# An antibody Fv on a bacterial HMA domain: contacts along the interface

The target is an HMA domain-containing protein from Bacteria; the sequence shown may be one domain of it.

Target sequence: MTSYFEVAVENIKCGGCANSIKTKLLSNPEIHQVEVDIEAGLVKITADLAQKSSVVAALAQMGYPEVGSVEGLKSVGAKAKSFVSCAIGRMSEDKDSGDKA

Starting design, an antibody Fv numbered sequentially along its heavy (H:) and light (L:) chains: VH: QVQLVQSGAEVKKPGSSVKVSCKASGGNFRLYTISWVRQAPGQGLEWMGGILIIRGTTNYAQKFQGRVTITADESTSTAYMELSSLRSEDTAVYYCARGPVEVLGGIVIIVSYFDIWGQGTTVTVSS VL: QSALTQPASVSASPGQSITISCTGTSSDVRRYLAISWYQQHPGKAPKLLIFDVSKRASGVSHRFSGSKSGNTASLTISGLQAEDEADYYCSSDPGFGKFVFGTGTKVTVL

Here is the predicted structure of the unmutated complex.
């Protein structure tokens, strides 16, 4: 069954991250549409619902774990680890950016 | 079940605003989208916009952008649609309609159809 | 807002089958993945008949069936009955919660 679903994820910070997410997910022909709302931290997908688990797993592998799949303290750690996803590589604030708020 | 009951008919003058309510019962209001769909006399259905209750996010048809505001009050399980700067062309029956939502942690699954409809609210705009 | 295009009217005699088309203007078929159909009798709210292209809503007669090819969806009513005389609308979500309705089709049972 083709469905629209939104995955709330941690650690999306920039347009480079959004493009990487779209490219990776759309490489799976079972995924029909992908949009990323950077400010809301949402990945919006149109695909068969059977794809839901693989989408979540792919996002987690890219450093964008689903909100609620990581405890509050681990959520902070996951944010620090995903900083490379901004495609800049090096940040002036040394990868602690998510944790500093 | 789920029922949507709308506020009563309204007669308005051009240039004024109207706010129509849509009260939900018999289910979990947080797990709905509520859309507003109007139908002018003798015309077809026209989607105006909607709200995803659990996130509070709205989406509007371009035609109504800037004139329509859709809100919800979870404490009363009621959605609202306010249309401003009314014209005679806004004379229509206004329906609210539900799309069910499933939530699994950080995943929100949104259906692409409206399975429950309100009874409609007639808004007449006349000078 | 541009709606999906439907024929203005279709008519047939009781017992016959009719097909109502619903055609999008975009060749991007992803805009038409999730098609639903609604029946509206005069003075009444619309009622969901078909969702997800071909799935019948609860309590809807098997005389109603839906299909899609490319940017065109079809509703078929077989064994036409007097109660089927109504207006019919398709609807699509071409992108993430922005819905459009078709132009509507009046079905007349002769």
């Amino acid at each position: 069954m083709t469905s629209y679903f939104e995955v709330a994820v941690e650690n999306i910070k920039c347009g480079g991250c959004a493009n990487s997410i779209k490219t990776k997910l759309l490489s799976n022909p079972e995924i029909h549409q992908v949009e990323v709302d950077i400010e809301a931290g949402l990945v919006k997908i149109t695909a068969d619902l059977a794809q839901k688990s693989s989408v979540v797993a792919a996002l987690a592998q890219m450093g964008y774990p689903e909100v609620g799949s990581v405890e509050g303290l681990k959520s902070v750690g996951a944010k620090a680890k995903s900083f490379v996803s901004c495609a800049i590589g090096r940040m002036s604030e040394d990868k602690d950016s998510g944790d500093k708020a | 079940q789920v029922q949507l009951v709308q506020s009563g008919a309204e007669v308005k003058k051009p240039g004024s605003s109207v706010k129509v309510s849509c009260k939900a019962s018999g289910g979990n209001f947080r797990l709905y989208t509520i859309s507003w769909v109007r139908q002018a006399p003798g015309q077809g259905l026209e989607w105006m916009g909607g709200i995803l209750i659990i996130r509070g996010t709205t989406n509007y048809a371009q035609k109504f952008q800037g004139r329509v505001t859709i809100t919800a009050d979870e404490s009363t399980s009621t959605a609202y649609m306010e249309l401003s700067s009314l014209r005679s062309e806004d004379t229509a029956v206004y329906y609210c309609a539900r799309g069910p939502v499933e939530v699994l942690g950080g995943i929100v699954i949104i259906v692409s159809y409206f399975d429950i409809w309100g009874q409609g609210t007639t808004v007449t705009v006349s000078s | 807002q541009s709606a999906l295009t439907q024929p203005a009217s279709v008519s047939a005699s009781p017992g016959q089958s009719i097909t109502i088309s619903c055609t999008g203007t975009s060749s991007d078929v992803r805009r038409y993945l999730a098609i639903s159909w609604y029946q509206q009798h005069p003075g009444k709210a619309p009622k969901l008949l078909i969702f997800d292209v071909s799935k019948r809503a609860s309590g809807v007669s098997h005389r109603f069936s839906g299909s899609k090819s490319g940017n065109t969806a079809s509703l078929t009513i077989s064994g036409l009955q007097a109660e089927d005389e109504a207006d019919y609308y398709c609807s699509s979500d071409p992108g993430f919660g922005k819905f459009v309705f078709g132009t509507g089709t009046k079905v007349t049972v002769l």

Every structure here is computed, and the direction of each change in binding is likewise a computational prediction that no measurement has confirmed.

## Light-chain loop L3 and the middle of H3

The starting design serves as the first template. L:F96W + L:G97E changes two neighbors in CDR-L3. L:Phe96 lies against the target's Tyr4, Gln33, Val34, Glu35, Lys44 and Ile45, while L:Gly97 only grazes Tyr4. In the presence of L:F96W + L:G97E, binding to the target is predicted to be strongly diminished, and the template stays. The model no longer places the binder dependably, so there are no new contacts to read. A bulkier ring and a new negative charge arrive together, and either could be at fault.

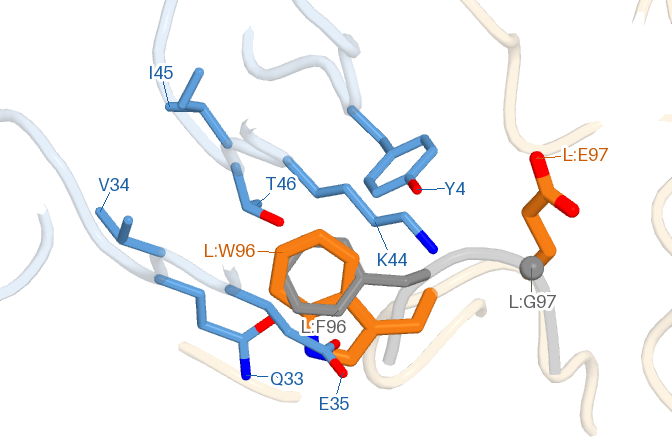
Close-up of L:F96W + L:G97E with target residues Tyr4, Gln33, Val34, Glu35, Lys44, Ile45 and Thr46; the old side chains are gray, the new ones orange and the target's residues blue. Here and below, any dashes link polar atoms that lie close in one sampled model; the description keeps to bonds found in a majority of the models.

The next design carries H:I110P, in CDR-H3. H:Ile110 pairs backbone to backbone with the target's Tyr4 and rests its side chain on Tyr4 and Glu6. When H:I110P is modeled, the complex with the target is predicted to be destabilized, so the edit is dropped. H:Pro110 still touches Tyr4, but the backbone hydrogen bond and the contact with Glu6 are gone. Proline's ring closes onto its own backbone and often interrupts such pairing, which probably accounts for the loss.

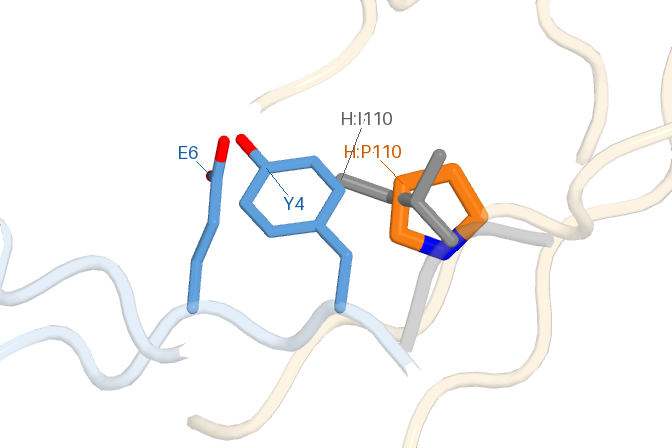
Close-up of H:I110P with target residues Tyr4 and Glu6.

H:I109W + L:F96M alters both chains at once. H:Ile109 sits on the target's Leu49 and Lys52, and L:Phe96 covers the six-residue patch described above. The interface with the target after H:I109W + L:F96M is plausibly far less stable, by prediction, and the template is kept. Again the modeled placement is too uncertain to yield contacts. Methionine gives up an aromatic ring and tryptophan adds bulk, but the design cannot say which matters more.

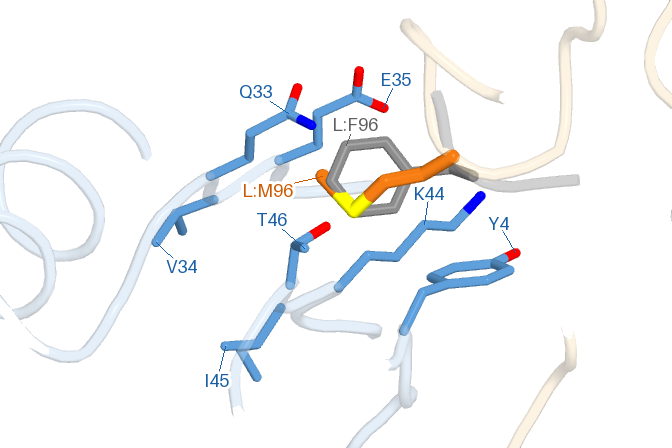
Close-up of L:F96M with target residues Tyr4, Gln33, Val34, Glu35, Lys44, Ile45 and Thr46.

## H3 against the target's helix and strand

H:I107L is a conservative edit at a busy position. H:Ile107 nestles among the target's Phe5, Val7, Lys52, Val56 and Glu66. With H:I107L in place, the target is predicted to be engaged worse than by the template, which therefore remains. H:Leu107 keeps Phe5, Val7 and Lys52 but loses side-chain contact with Val56 and Glu66, although its backbone now hydrogen-bonds to Glu66. Leucine is as greasy as isoleucine but branches differently, so the likely problem is shape, not polarity.

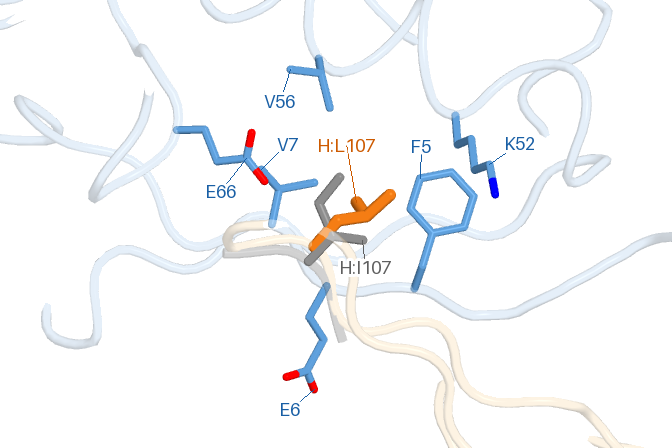
Close-up of H:I107L with target residues Phe5, Glu6, Val7, Lys52, Val56 and Glu66.

H:G106K + L:L33V pairs an H3 edit with one in CDR-L1. H:Gly106 makes a backbone-to-backbone hydrogen bond with the target's Ala8 and another, from its backbone, to Glu66; L:Leu33 rests on Thr2 and His32. It is H:G106K + L:L33V whose consequences for binding are reported here: binding is predicted to worsen, and neither edit is carried forward. H:Lys106 keeps the bond to Glu66 and lays its side chain there, but the pairing with Ala8 disappears. L:Val33 holds both of its old contacts. Elsewhere, the side chain of L:Asp52 gains a hydrogen bond to the backbone of Thr2, and H:Ile107 loses Val56. The lost backbone pairing is a reasonable suspect, though the two edits are not separated.

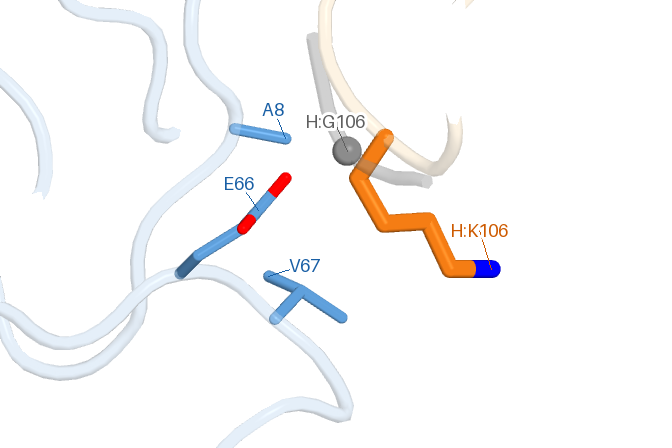
Close-up of H:G106K with target residues Ala8, Glu66 and Val67.

## L3, the middle of H3 and the L2 margin

L:F96H tests the L3 aromatic by itself. L:Phe96 still covers the target's Tyr4, Gln33, Val34, Glu35, Lys44 and Ile45. The predicted interface for L:F96H against the target is likely far worse than that of the template, which stands. The binder's position cannot be modeled with confidence, so the contacts offer no explanation. Histidine is also a ring, but a smaller and more polar one, and it probably fills this largely buried patch less well.

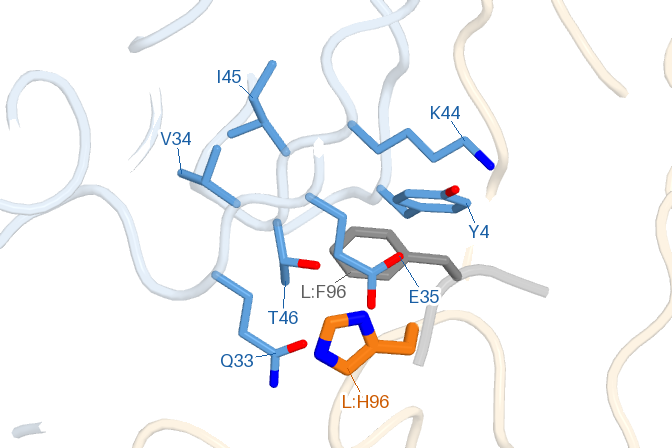
Close-up of L:F96H with target residues Tyr4, Gln33, Val34, Glu35, Lys44, Ile45 and Thr46.

L:G97E now appears alone, where L:Gly97 makes only a glancing contact with the target's Tyr4. In the presence of L:G97E, binding to the target is predicted to be diminished, and glycine is retained. L:Glu97 gains a hydrogen bond to Tyr4 and lies against it, yet it also comes close to the target's Glu6, while H:Ile107 loses its contact with Glu66. Two negative charges near each other probably cost more than the new bond returns.

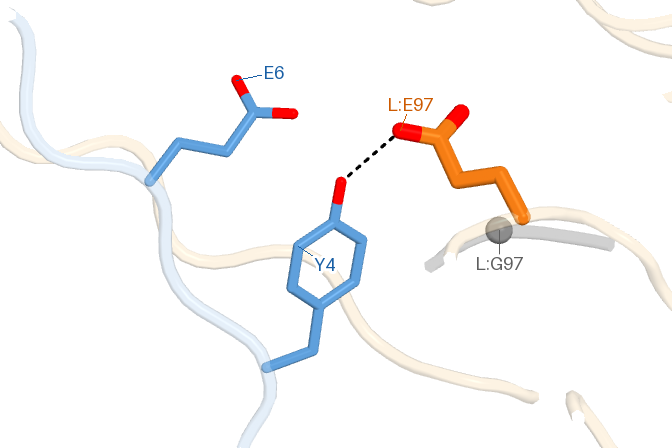
Close-up of L:G97E with target residues Tyr4 and Glu6.

H:I110S returns to the H3 position that pairs with the target's Tyr4 through its backbone and covers Tyr4 and Glu6 with its side chain. When H:I110S is modeled, the complex with the target is predicted to be severely destabilized, and H:Ile110 stays in the template. No reliable placement emerges. Serine is small and polar, so the likely cost is the hydrophobic cover that isoleucine provides.

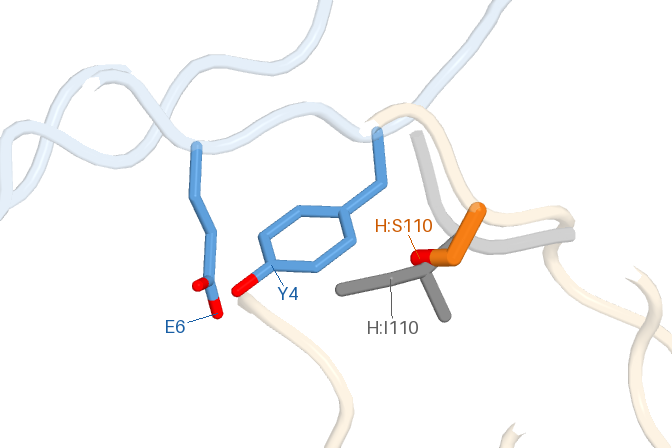
Close-up of H:I110S with target residues Tyr4 and Glu6.

L:K55L + L:P94N works at the rim. L:Lys55, in CDR-L2, brushes the target's Met1, and L:Pro94, in L3, brushes Gln33. The interface with the target after L:K55L + L:P94N is plausibly about as stable as before, by prediction, and the template is left unchanged. Neither L:Leu55 nor L:Asn94 makes a lasting contact. Little was held here, so little seems to be lost.

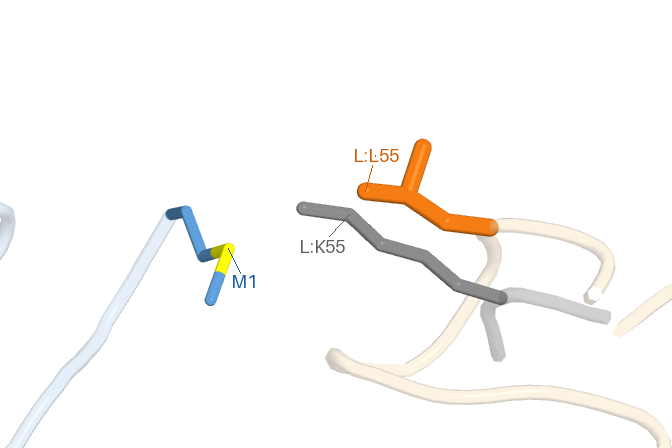
Close-up of L:K55L with target residue Met1.

## Charged contacts and the edge of L2

H:L104E + L:A34S places an acid in H3 and a small polar residue in L1. H:Leu104 lightly touches the target's Lys52 and Glu66, and L:Ala34 has no steady contact with the target. With H:L104E + L:A34S in place, the target is predicted to be engaged better than by the template, so both edits are carried forward in a new one. H:Glu104 forms a salt bridge with Lys52, while L:Ser34 still touches nothing on the target and H:Ile107 loses Glu66. Opposite charges meeting at Lys52 are the likely source of the gain, although a contribution from L:A34S is not excluded.

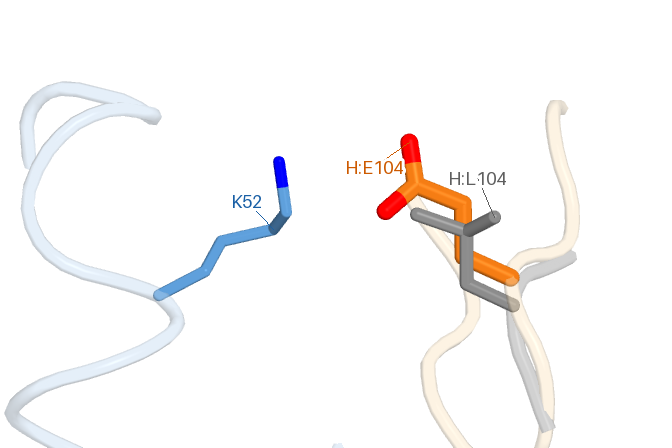
Close-up of H:L104E with target residue Lys52.

H:R55W + H:S112W puts two large aromatics on the heavy chain. H:Arg55, in CDR-H2, forms a salt bridge with the target's Glu6 and rests on Leu42; H:Ser112 has no steady contact. It is H:R55W + H:S112W whose consequences for binding are reported here: binding is predicted to worsen greatly, and the template keeps its arginine and serine. H:Trp55 hydrogen-bonds to Glu6 and covers Ala8, Leu42, Val70 and Leu73, while H:Trp112 reaches Tyr4. The whole pose shifts: the side chain of H:Arg30 gains a hydrogen bond to the backbone of Leu73, and that of L:Arg30 loses one to the backbone of His32. Losing the positive charge opposite Glu6 may outweigh the added surface, but the edits are not separated.

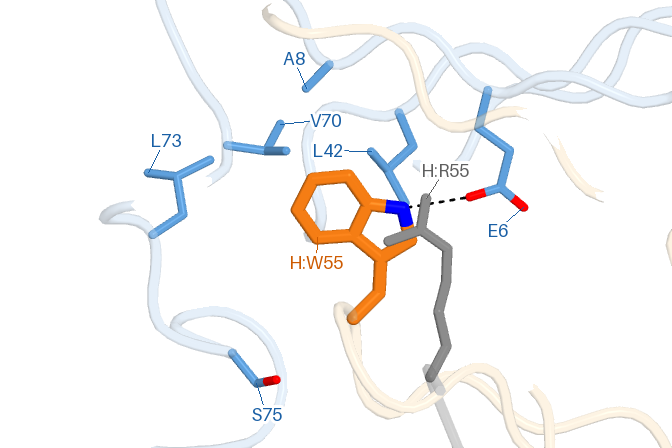
Close-up of H:R55W with target residues Glu6, Ala8, Leu42, Val70, Leu73 and Ser75.

L:D52W changes a residue of L2 that lightly touches the target's Met1 and Thr2. The predicted interface for L:D52W against the target is likely worse than that of the template, and the aspartate remains. L:Trp52 lies more firmly on Met1, so the contacts alone do not explain the decline.

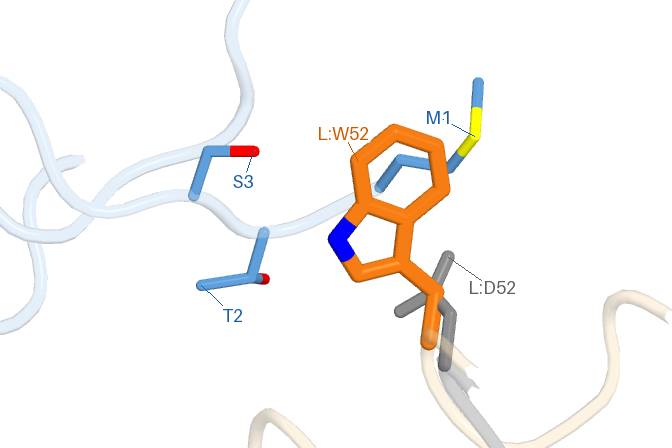
Close-up of L:D52W with target residues Met1, Thr2 and Ser3.

## H3 at position 110 and its neighbors

H:I110F exchanges one hydrophobic side chain for a larger, aromatic one. H:Ile110 pairs with the backbone of the target's Tyr4 and covers Tyr4 and Glu6. In the presence of H:I110F, binding to the target is predicted to be greatly enhanced, and the edit enters the new template. H:Phe110 keeps every one of those contacts. Nearby, H:Arg55 now also lies against Glu6, and H:Ile107 touches Glu66 again. The broader aromatic surface probably covers Tyr4 more fully without disturbing the backbone pairing.

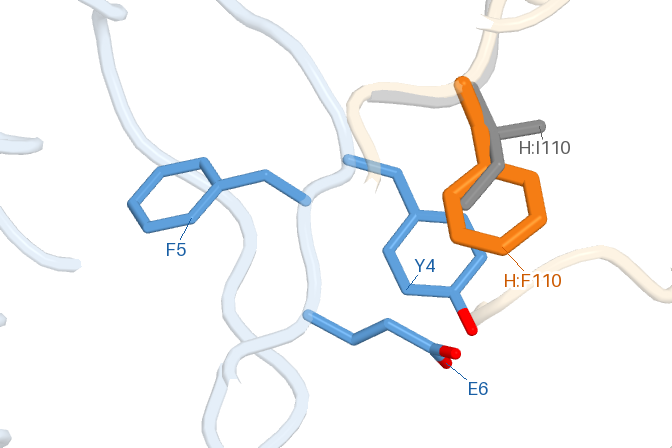
Close-up of H:I110F with target residues Tyr4, Phe5 and Glu6.

H:R55K + H:I107G alters two established contacts. H:Arg55 holds the target's Glu6 by salt bridge and covers Glu6 and Leu42; H:Ile107 sits on Phe5, Val7, Lys52 and Glu66. When H:R55K + H:I107G is modeled, the complex with the target is predicted to be severely destabilized, and the template is retained. The pose is not trustworthy enough to read contacts. Lysine preserves the charge, whereas glycine removes the hydrophobic side chain entirely, which makes H:I107G the likelier culprit without proving it.

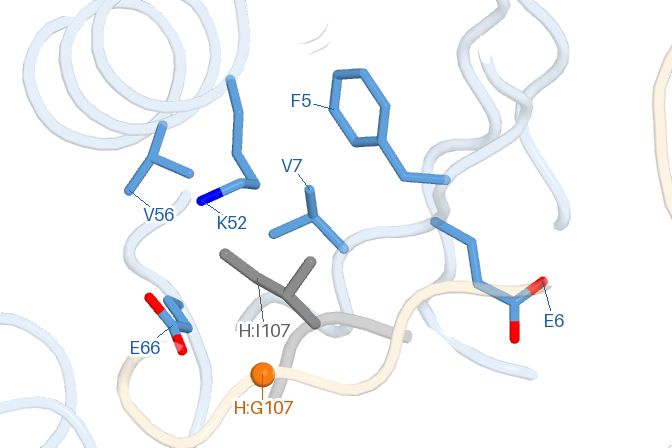
Close-up of H:I107G, laid onto the earlier design's pose, with target residues Phe5, Glu6, Val7, Lys52, Val56 and Glu66.

H:F110Q swaps the aromatic ring for a polar chain. H:Phe110 pairs with the backbone of the target's Tyr4 and covers Tyr4 and Glu6. The interface with the target after H:F110Q is plausibly far less stable, by prediction, so H:Phe110 stays. H:Gln110 keeps the backbone pairing and contact with Tyr4 and adds a hydrogen bond to Glu6, but H:Arg55 no longer lies against Glu6. One polar bond probably does not repay the lost hydrophobic surface.

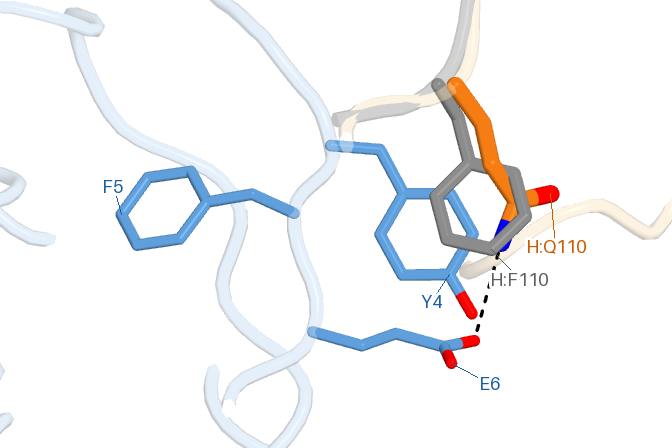
Close-up of H:F110Q with target residues Tyr4, Phe5 and Glu6.

## The assembled interface

The best design overall is the last template, which carries H:L104E, L:A34S and H:I110F and is predicted to bind far better than the starting design.

Final design: VH: QVQLVQSGAEVKKPGSSVKVSCKASGGNFRLYTISWVRQAPGQGLEWMGGILIIRGTTNYAQKFQGRVTITADESTSTAYMELSSLRSEDTAVYYCARGPVEVEGGIVIFVSYFDIWGQGTTVTVSS VL: QSALTQPASVSASPGQSITISCTGTSSDVRRYLSISWYQQHPGKAPKLLIFDVSKRASGVSHRFSGSKSGNTASLTISGLQAEDEADYYCSSDPGFGKFVFGTGTKVTVL

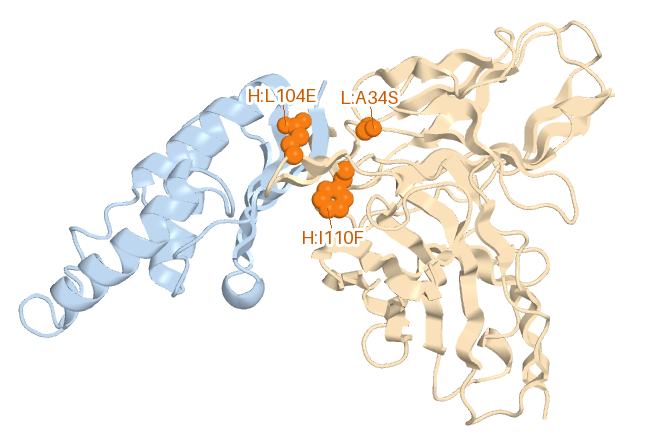
The whole final complex, with the target pale blue, the binder pale orange and the side chains that differ from the start shown as orange spheres.

## What this target wants from a binder

The predictions favor an H3 loop that pairs with the target's strand through its backbone, at H:Gly106, H:Val108 and H:Phe110, while its side chains cover the strand and the neighboring helix. Position 110 wants a large hydrophobic side chain: phenylalanine does better than isoleucine, while proline, serine and glutamine all fall short. Position 107 wants isoleucine; even leucine is predicted to be worse. H:Gly106 and H:Ile109 are best left alone, though their replacements were tried only alongside other edits.

Charge should be matched. An acid at H:104 suits the target's Lys52, and H:Arg55 suits Glu6, with the caveat that every edit at these two positions came with a partner. An added acid at L:97, close to Glu6, is best avoided.

On the light chain, L:Phe96 is the anchor. Histidine alone is predicted to be far worse, and tryptophan and methionine fail in combination with other edits. L:Leu33 and L:Arg30 support it near His32. At the rim, L:55 and L:94 appear tolerant as a pair, but tryptophan at L:52 is not favored, which is a reminder that more contact does not always mean better predicted binding.